The target was an EthD domain-containing protein from leotiomyceta.

Target sequence: MSITLTFLYPNDADATHDLEYYKNFHMPLMQKHWAKYGLKRWTVSELLPNTDGSPVPYVFYGVIELESAEQLQAAFADAAGDEMANDVKNYTSVKPAVLVGKIVRDVQL

Starting minibinder: MDVAERYAAGTPEERRERHADKIREVIEMAKPEQREVFRKALDVVEGGGESISEVIEELEGLDFTDAELYFRTNLLVSVLKLRRQ

Predicted complex (target, then binder):
């Protein structure tokens, strides 16, 4: 059963983020190393401004879809994870919120 | 042979041991004051009596300045959450 990992980057007052690096460099680096672990697709989304002017709670988020939980475990055990982990400092200064989900319905239009 | 076949080819015990080895690496990276929670995570993976939900909460409460440790901890939490289901 397919799973998703979602990383939401908080809009904290003192935080720094680099969306261009994240979407063009970090996520392609993830793809390079995790393609062999059942990577199905990924997306990067930037949050649009709230219409009432209130601050958005996150600046952007990435979603990673894998074929199975077992392949996530294998990807976690891979030494390539060190390179991806060391790259995080290049695009964010804060901890993301991490959401783990199962895809319970998947419809292609 | 694709990755799913290579991963699945190992016995459940062999897969558990690879996961445990990764946590042992994290223990070596962690500050001394943080190592106990990672040892608890190792106990969960090895079939010990530690509460998986309590270990997840403790891991989520850790504060890091090391980007690699932070990334590895987030992945560990994700894996533990999947096991809890």
């Amino acid at each position: 059963m397919s799973i998703t990992l979602t990383f939401l980057y908080p809009n904290d007052a003192d935080a720094t983020h680099d969306l261009e690096y994240y979407k063009n460099f970090h996520m392609p680096l993830m793809q390079k190393h995790w393609a062999k672990y059942g990577l199905k697709r990924w997306t990067v989304s930037e949050l649009l401004p709230n219409t009432d002017g209130s601050p958005v709670p996150y600046v952007f988020y990435g979603v990673i879809e894998l074929e199975s939980a077992e392949q996530l475990q294998a990807a976690f055990a891979d030494a390539a994870g060190d390179e991806m982990a060391n790259d995080v400092k290049n695009y964010t200064s804060v901890k993301p919120a991490v959401l783990v989900g199962k895809i319970v319905r998947d419809v292609q239009l | 042979m694709d990755v799913a076949e290579r991963y699945a080819a190992g016995t459940p015990e062999e897969r558990r041991e690879r996961h445990a080895d990764k946590i042992r690496e994290v223990i070596e990276m962690a500050k001394p004051e943080q190592r106990e929670v990672f040892r608890k995570a190792l106990d969960v993976v090895e079939g010990g009596g530690e509460s998986i939900s309590e270990v997840i909460e403790e891991l989520e409460g850790l504060d890091f300045t090391d980007a690699e440790l932070y990334f590895r901890t987030n992945l560990l939490v994700s894996v533990l959450k999947l096991r809890r289901q």

All structures and outcomes below were predicted computationally, and no binding was measured.

Step 1 made K22Y in the binder's helix 2 and L76D in helix 5, and scored below the starting design. Neither design could be placed reliably on the target, so no contacts explained the difference. The start remained the incumbent, the best design so far.

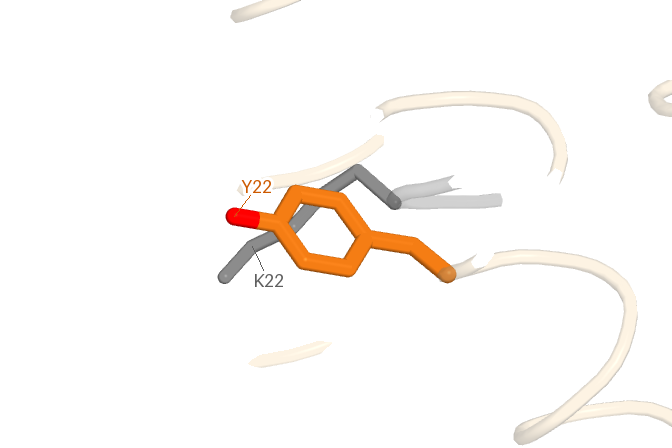
K22Y, with the old binder laid onto the new pose; close-ups show old side chains in gray, new ones in orange and target residues in blue, though none is near enough here. Throughout, dashed lines are the polar contacts of just the one model drawn; the text goes by what most predictions agree on, which may be fewer bonds.

Step 2 paired T65D with A67D and gave a large predicted gain. The binder now had a well-defined pose, in which loop residue Asp65 made a backbone hydrogen bond to target Lys95, and Asp67 on helix 5 formed a salt bridge with the same lysine. Negative charge near that lysine plausibly helped to position the binder, though neither edit could be credited alone. Both were kept.

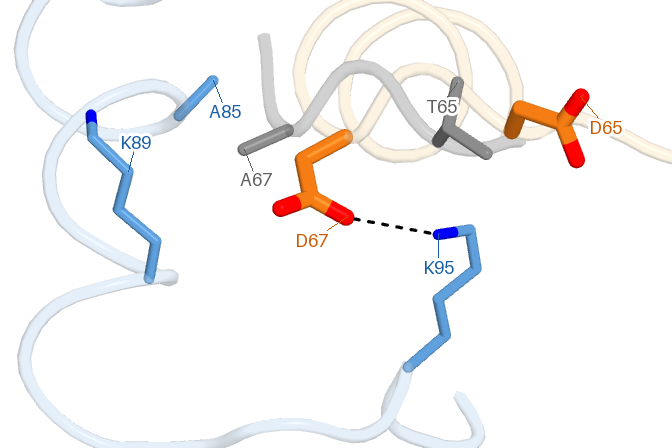
T65D and A67D, with target Ala85, Lys89 and Lys95.

Step 3, V26L, was predicted to be neutral. Val26 on helix 2 had no consistent partner, whereas the longer leucine reached target Phe76. The hydrogen bond from binder Asp65 to target Lys95 disappeared, perhaps offsetting that contact. The incumbent stood.

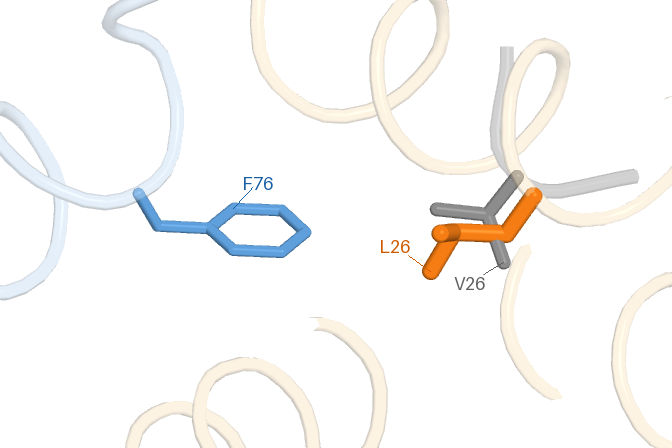
V26L, with target Phe76.

In step 4, A4H and K22F were predicted to be severely damaging. Binder Ala4 had made no lasting contact, while Lys22 had rested against target Phe76 and Ala77. A rigid ring may have fitted poorly where the flexible lysine lay, but the variant's pose was uncertain and the histidine could also have been responsible. Both edits were dropped.

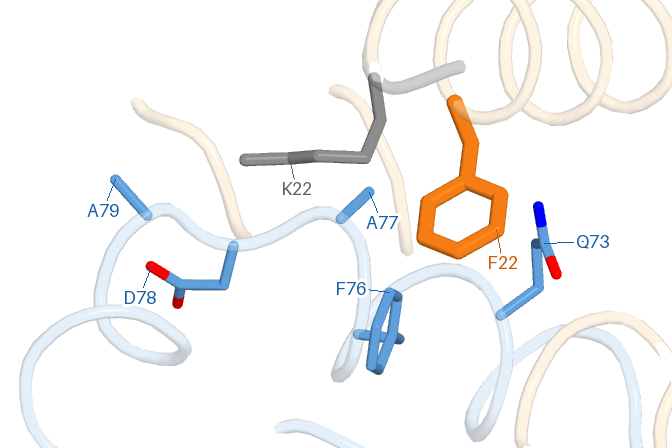
K22F, with target Gln73, Phe76, Ala77, Asp78 and Ala79.

Step 5 tried L82I, a predicted loss. Leu82 on helix 5 had touched target Ile3, Ala69 and Val100; isoleucine kept the last two but exchanged Ile3 for Leu72. Since the two side chains are equal in size, this hydrophobic patch seemed sensitive to where they branch. Leucine stayed.

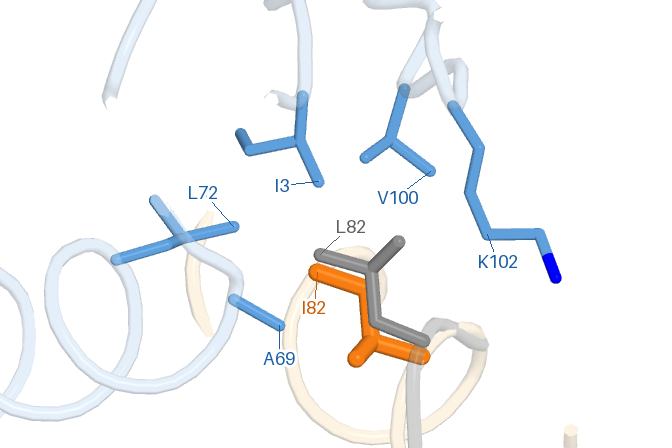
L82I, with target Ile3, Ala69, Leu72, Val100 and Lys102.

Step 6 combined Y7R with K81G and scored far below the incumbent. Tyr7 on helix 1 had grazed target Lys36 and Tyr37, and Lys81 on helix 5 had leaned on target Val100. The variant had no dependable pose and was discarded. Arginine near a target lysine may have been repelled, while glycine would remove packing and could loosen the helix.

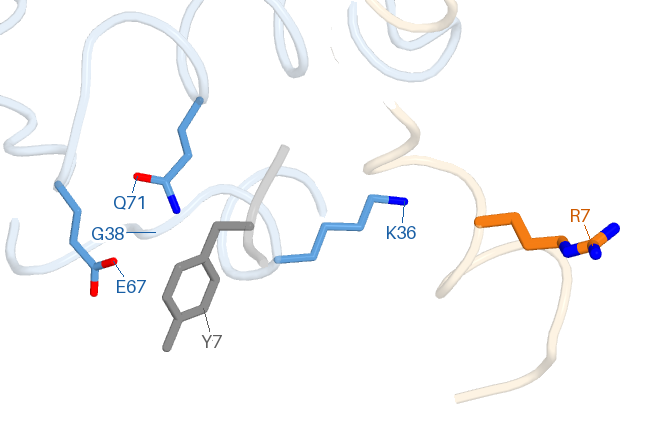
Y7R laid onto the incumbent's pose, with target Lys36, Gly38, Glu67 and Gln71.

Step 7, Y7S with R72L, was predicted to be strongly deleterious. It removed the binder's ring at position 7 and the charge with which Arg72 on helix 5 had paired with target Asp82. The binder could no longer be placed with confidence, and either edit might have been the cause. Neither was kept.

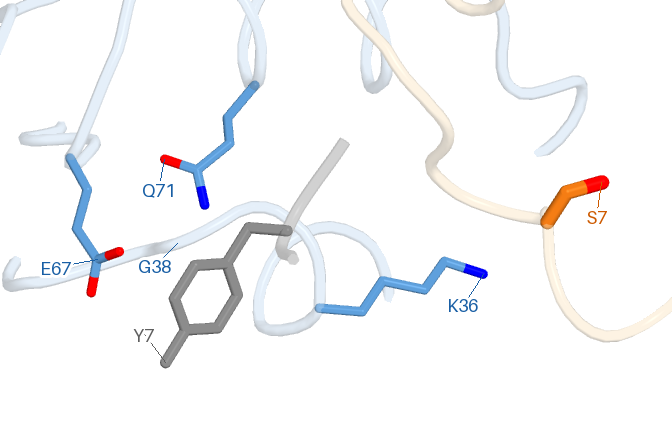
Y7S laid onto the incumbent's pose, with target Lys36, Gly38, Glu67 and Gln71.

Step 8 introduced K22R and N74A, which were predicted to be advantageous. Binder Arg22 retained the lysine's packing against target Phe76 and Ala77, adding hydrogen bonds to the backbone of Phe76 and Asp78 and a salt bridge to Asp82. Its guanidinium group can serve several acceptors at once, which probably suited this site. Binder Ala74 touched target Val98 as the asparagine had, and nearby helix 5 contacts rearranged, with binder Phe71 gaining target Val88 and Pro96. The edits entered the incumbent together.

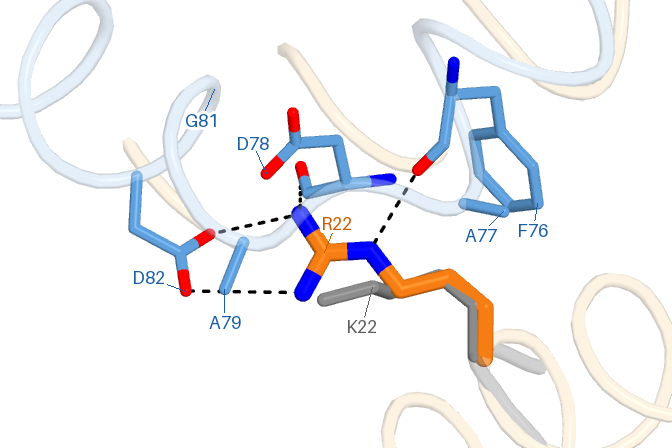
K22R, with target Phe76, Ala77, Asp78 and Asp82.

Step 9 applied V26L to this new background and scored above the incumbent. Leu26 only brushed target Phe76, where valine had made no stable contact. Meanwhile binder Arg22 gained packing on target Ala79 but lost its hydrogen bond to Asp78, and binder Glu68 moved its packing from target Asp82 to Ala85. These mixed changes did not clearly explain the gain, though the contrast with step 3 suggested that the edit's value depended on its surroundings. Leu26 was carried forward.

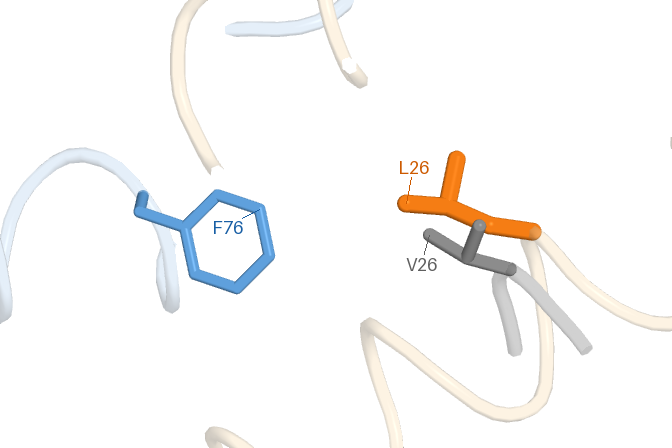
V26L, with target Phe76.

In step 10, H19L and R22Q produced a predicted loss. On helix 2, Leu19 still lay against target Gln73 and Phe76 but lacked histidine's hydrogen bond to the Gln73 backbone. Binder Gln22 bonded to the backbone of target Ala77 instead of Phe76, and gave up both the Ala79 contact and the Asp82 salt bridge. Weaker polar anchoring was a likely cause, and the pair was set aside.

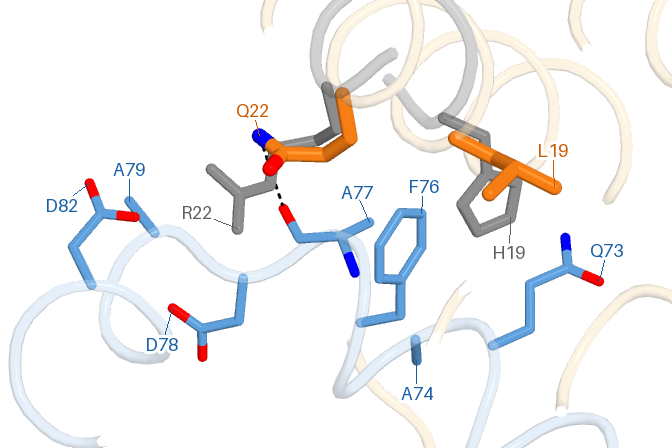
H19L and R22Q, with target Gln73, Phe76, Ala77, Ala79 and Asp82.

Step 11, the single reversion R22K, was predicted to be deleterious. Lysine preserved the salt bridge to target Asp82, but not the hydrogen bond to the Phe76 backbone or the packing on Ala79. Binder Asp65 also lost its bond to target Lys95. Arginine therefore appeared to supply more than positive charge, and it was retained.

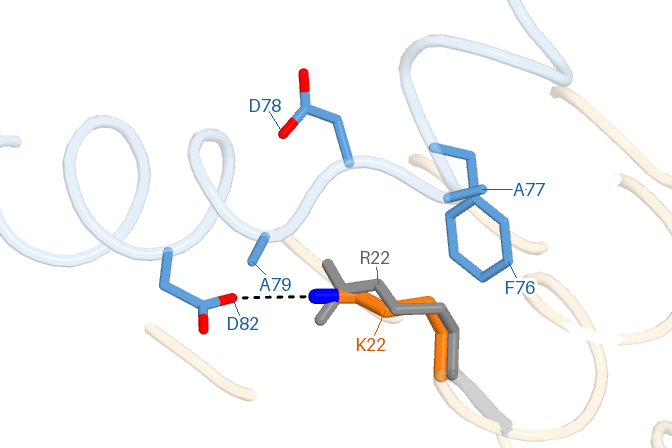
R22K, with target Phe76, Ala77, Asp78, Ala79 and Asp82.

Step 12 made Y7D and S78W, for a large predicted loss. Binder Tyr7 by now rested on target Ala77, whereas aspartate found no regular partner. Binder Trp78 touched target Val100 as serine had, but its helix 5 neighbours Ala74 and Val79 came away from target Val98 and Leu72, and binder Ile23 left target Phe76. The bulky indole may have propped the surfaces apart, although the missing tyrosine could have mattered as much. The incumbent was unchanged.

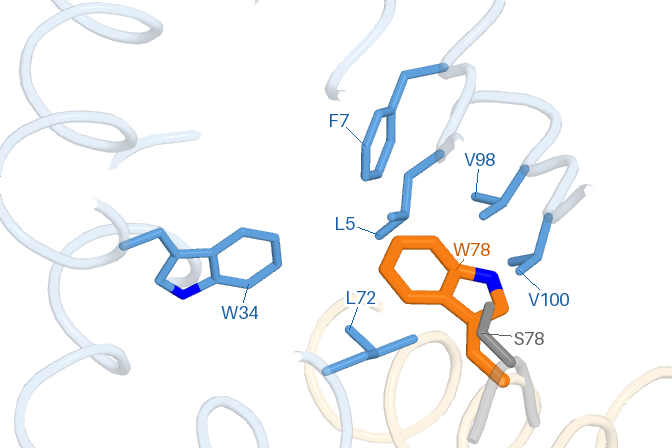
S78W, with target Leu5, Phe7, Trp34, Leu72, Val98 and Val100.

Step 13, F64W with R72M, was predicted to be tolerated, scoring about level with the incumbent. In the binder's loop, Trp64 lay against target Lys95, which phenylalanine had only skimmed. Binder Met72 kept contact with target Asp82 without the salt bridge, and binder Asp65 lost its hydrogen bond. Either the bridge was dispensable or the new packing compensated. Neither edit was adopted.

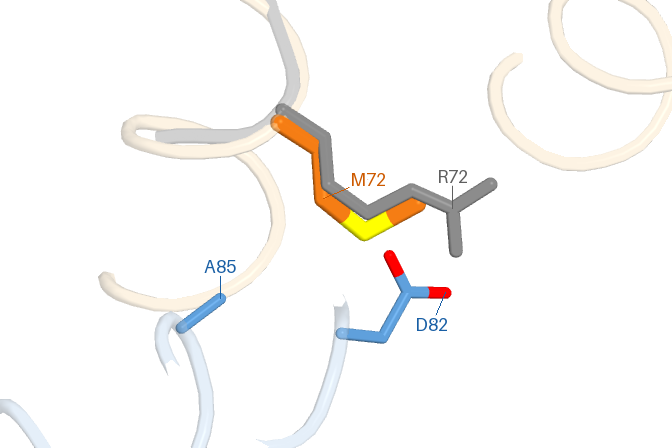
R72M, with target Asp82 and Ala85.

Step 14 placed L76P in helix 5 and scored far below the incumbent. Proline still touched target Phe76, as leucine had, but the pose shifted, separating binder Ile23 from that ring and breaking the bond from binder Asp65 to target Lys95. Proline lacks the amide hydrogen needed for helical hydrogen bonding and probably distorted this central helix. It was rejected.

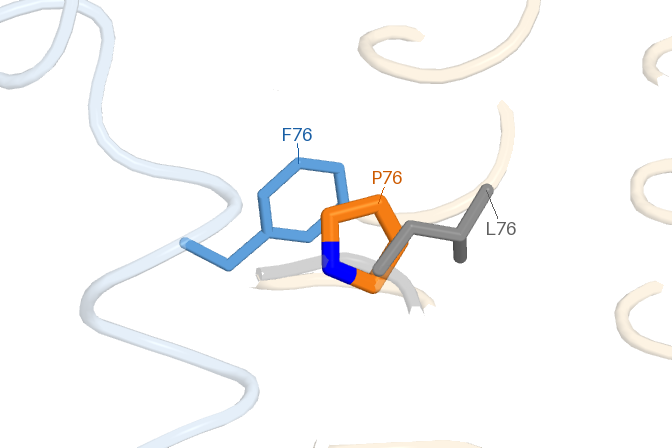
L76P, with target Phe76.

In step 15, D67L was predicted to be neutral. Binder Leu67 traded the salt bridge with target Lys95 for packing along Lys89, Ser93, Val94 and Lys95. Binder Asp63 took over the bridge, which may explain why the charge could be spared even as Asp65 lost its hydrogen bond. The incumbent kept Asp67.

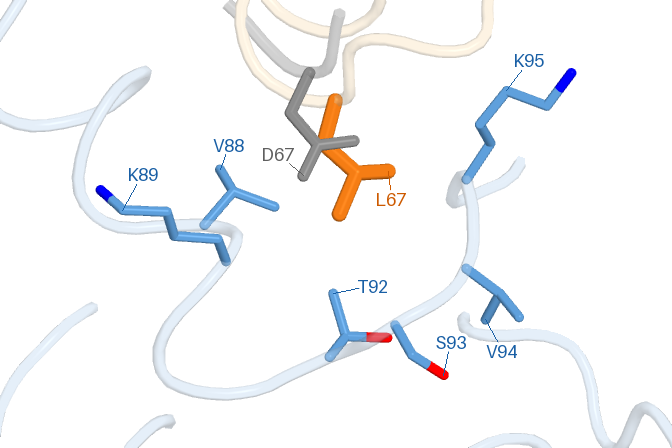
D67L, with target Lys89, Ser93, Val94 and Lys95.

Step 16, F64L, was predicted to be beneficial. Like phenylalanine, leucine at this loop position made only glancing contact with target Lys95. A hydrogen bond appeared elsewhere, from binder Arg18 to the backbone of target Ala77, but nothing local accounted for the gain. Leu64 joined the incumbent.

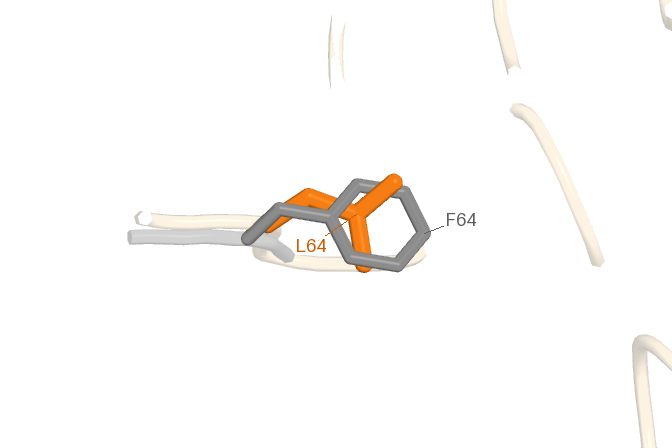
F64L, with no target residue near enough to be drawn.

Step 17 combined F71Y and S78A on helix 5 and scored below the incumbent. Binder Tyr71 kept target Phe7 and Ala85 but exchanged Val88 for Met84, while binder Ala78 touched target Val100 as before. Helix 1 contacts also changed, with binder Tyr7 leaving target Gln73 and Ala74 for Lys36 and Tyr37. A hydroxyl may have suited the nonpolar site around position 71 poorly, but the edits were not tested separately. Both were dropped.

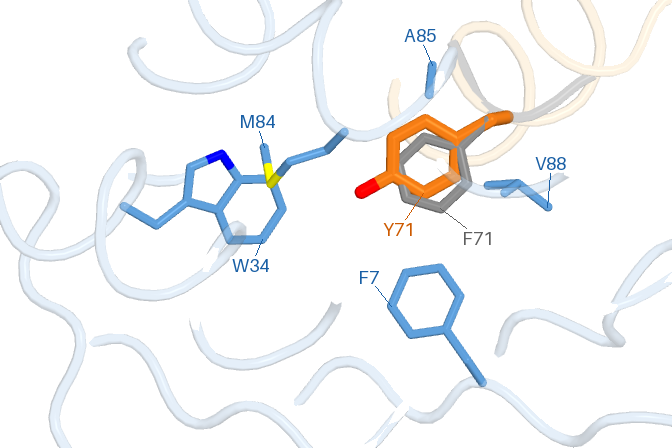
F71Y, with target Phe7, Trp34, Met84, Ala85 and Val88.

The best design overall was the incumbent from step 16. It carried K22R, V26L, F64L, T65D, A67D and N74A, scored far above the start and had a confidently predicted interface.

Final sequence: MDVAERYAAGTPEERRERHADRIRELIEMAKPEQREVFRKALDVVEGGGESISEVIEELEGLDLDDDELYFRTALLVSVLKLRRQ

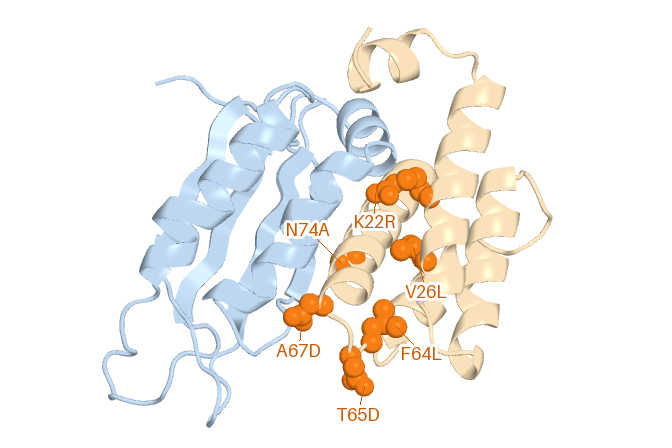
The final complex, with the target in pale blue, the binder in pale orange and side chains that differ from the start as orange spheres.

Taken together, the predictions favored an intact helix 5 presenting nonpolar side chains: Phe71 against target Phe7, Ala85 and Val88; Leu75, Leu76 and Val79 around target Phe76; and leucine rather than isoleucine at 82, beside target Ile3 and Val100. On helix 2 they favored Arg22, which combined packing, a hydrogen bond to the target backbone and a salt bridge to target Asp82. Binder His19 supplied another such hydrogen bond, and leucine was preferred at binder positions 26 and 64 in the later backgrounds. Acidic residues near target Lys95 were favored as a pair, although binder position 67 also accepted leucine.

The predictions disfavored proline within helix 5 and lysine in place of Arg22. Less certainly, because the edits came in pairs, they argued against aromatic residues or glutamine at binder position 22, tyrosine at 71, tryptophan at 78 and glycine at 81. They also leaned toward keeping binder Tyr7, since every variant that replaced it showed a large predicted loss, though always alongside another edit.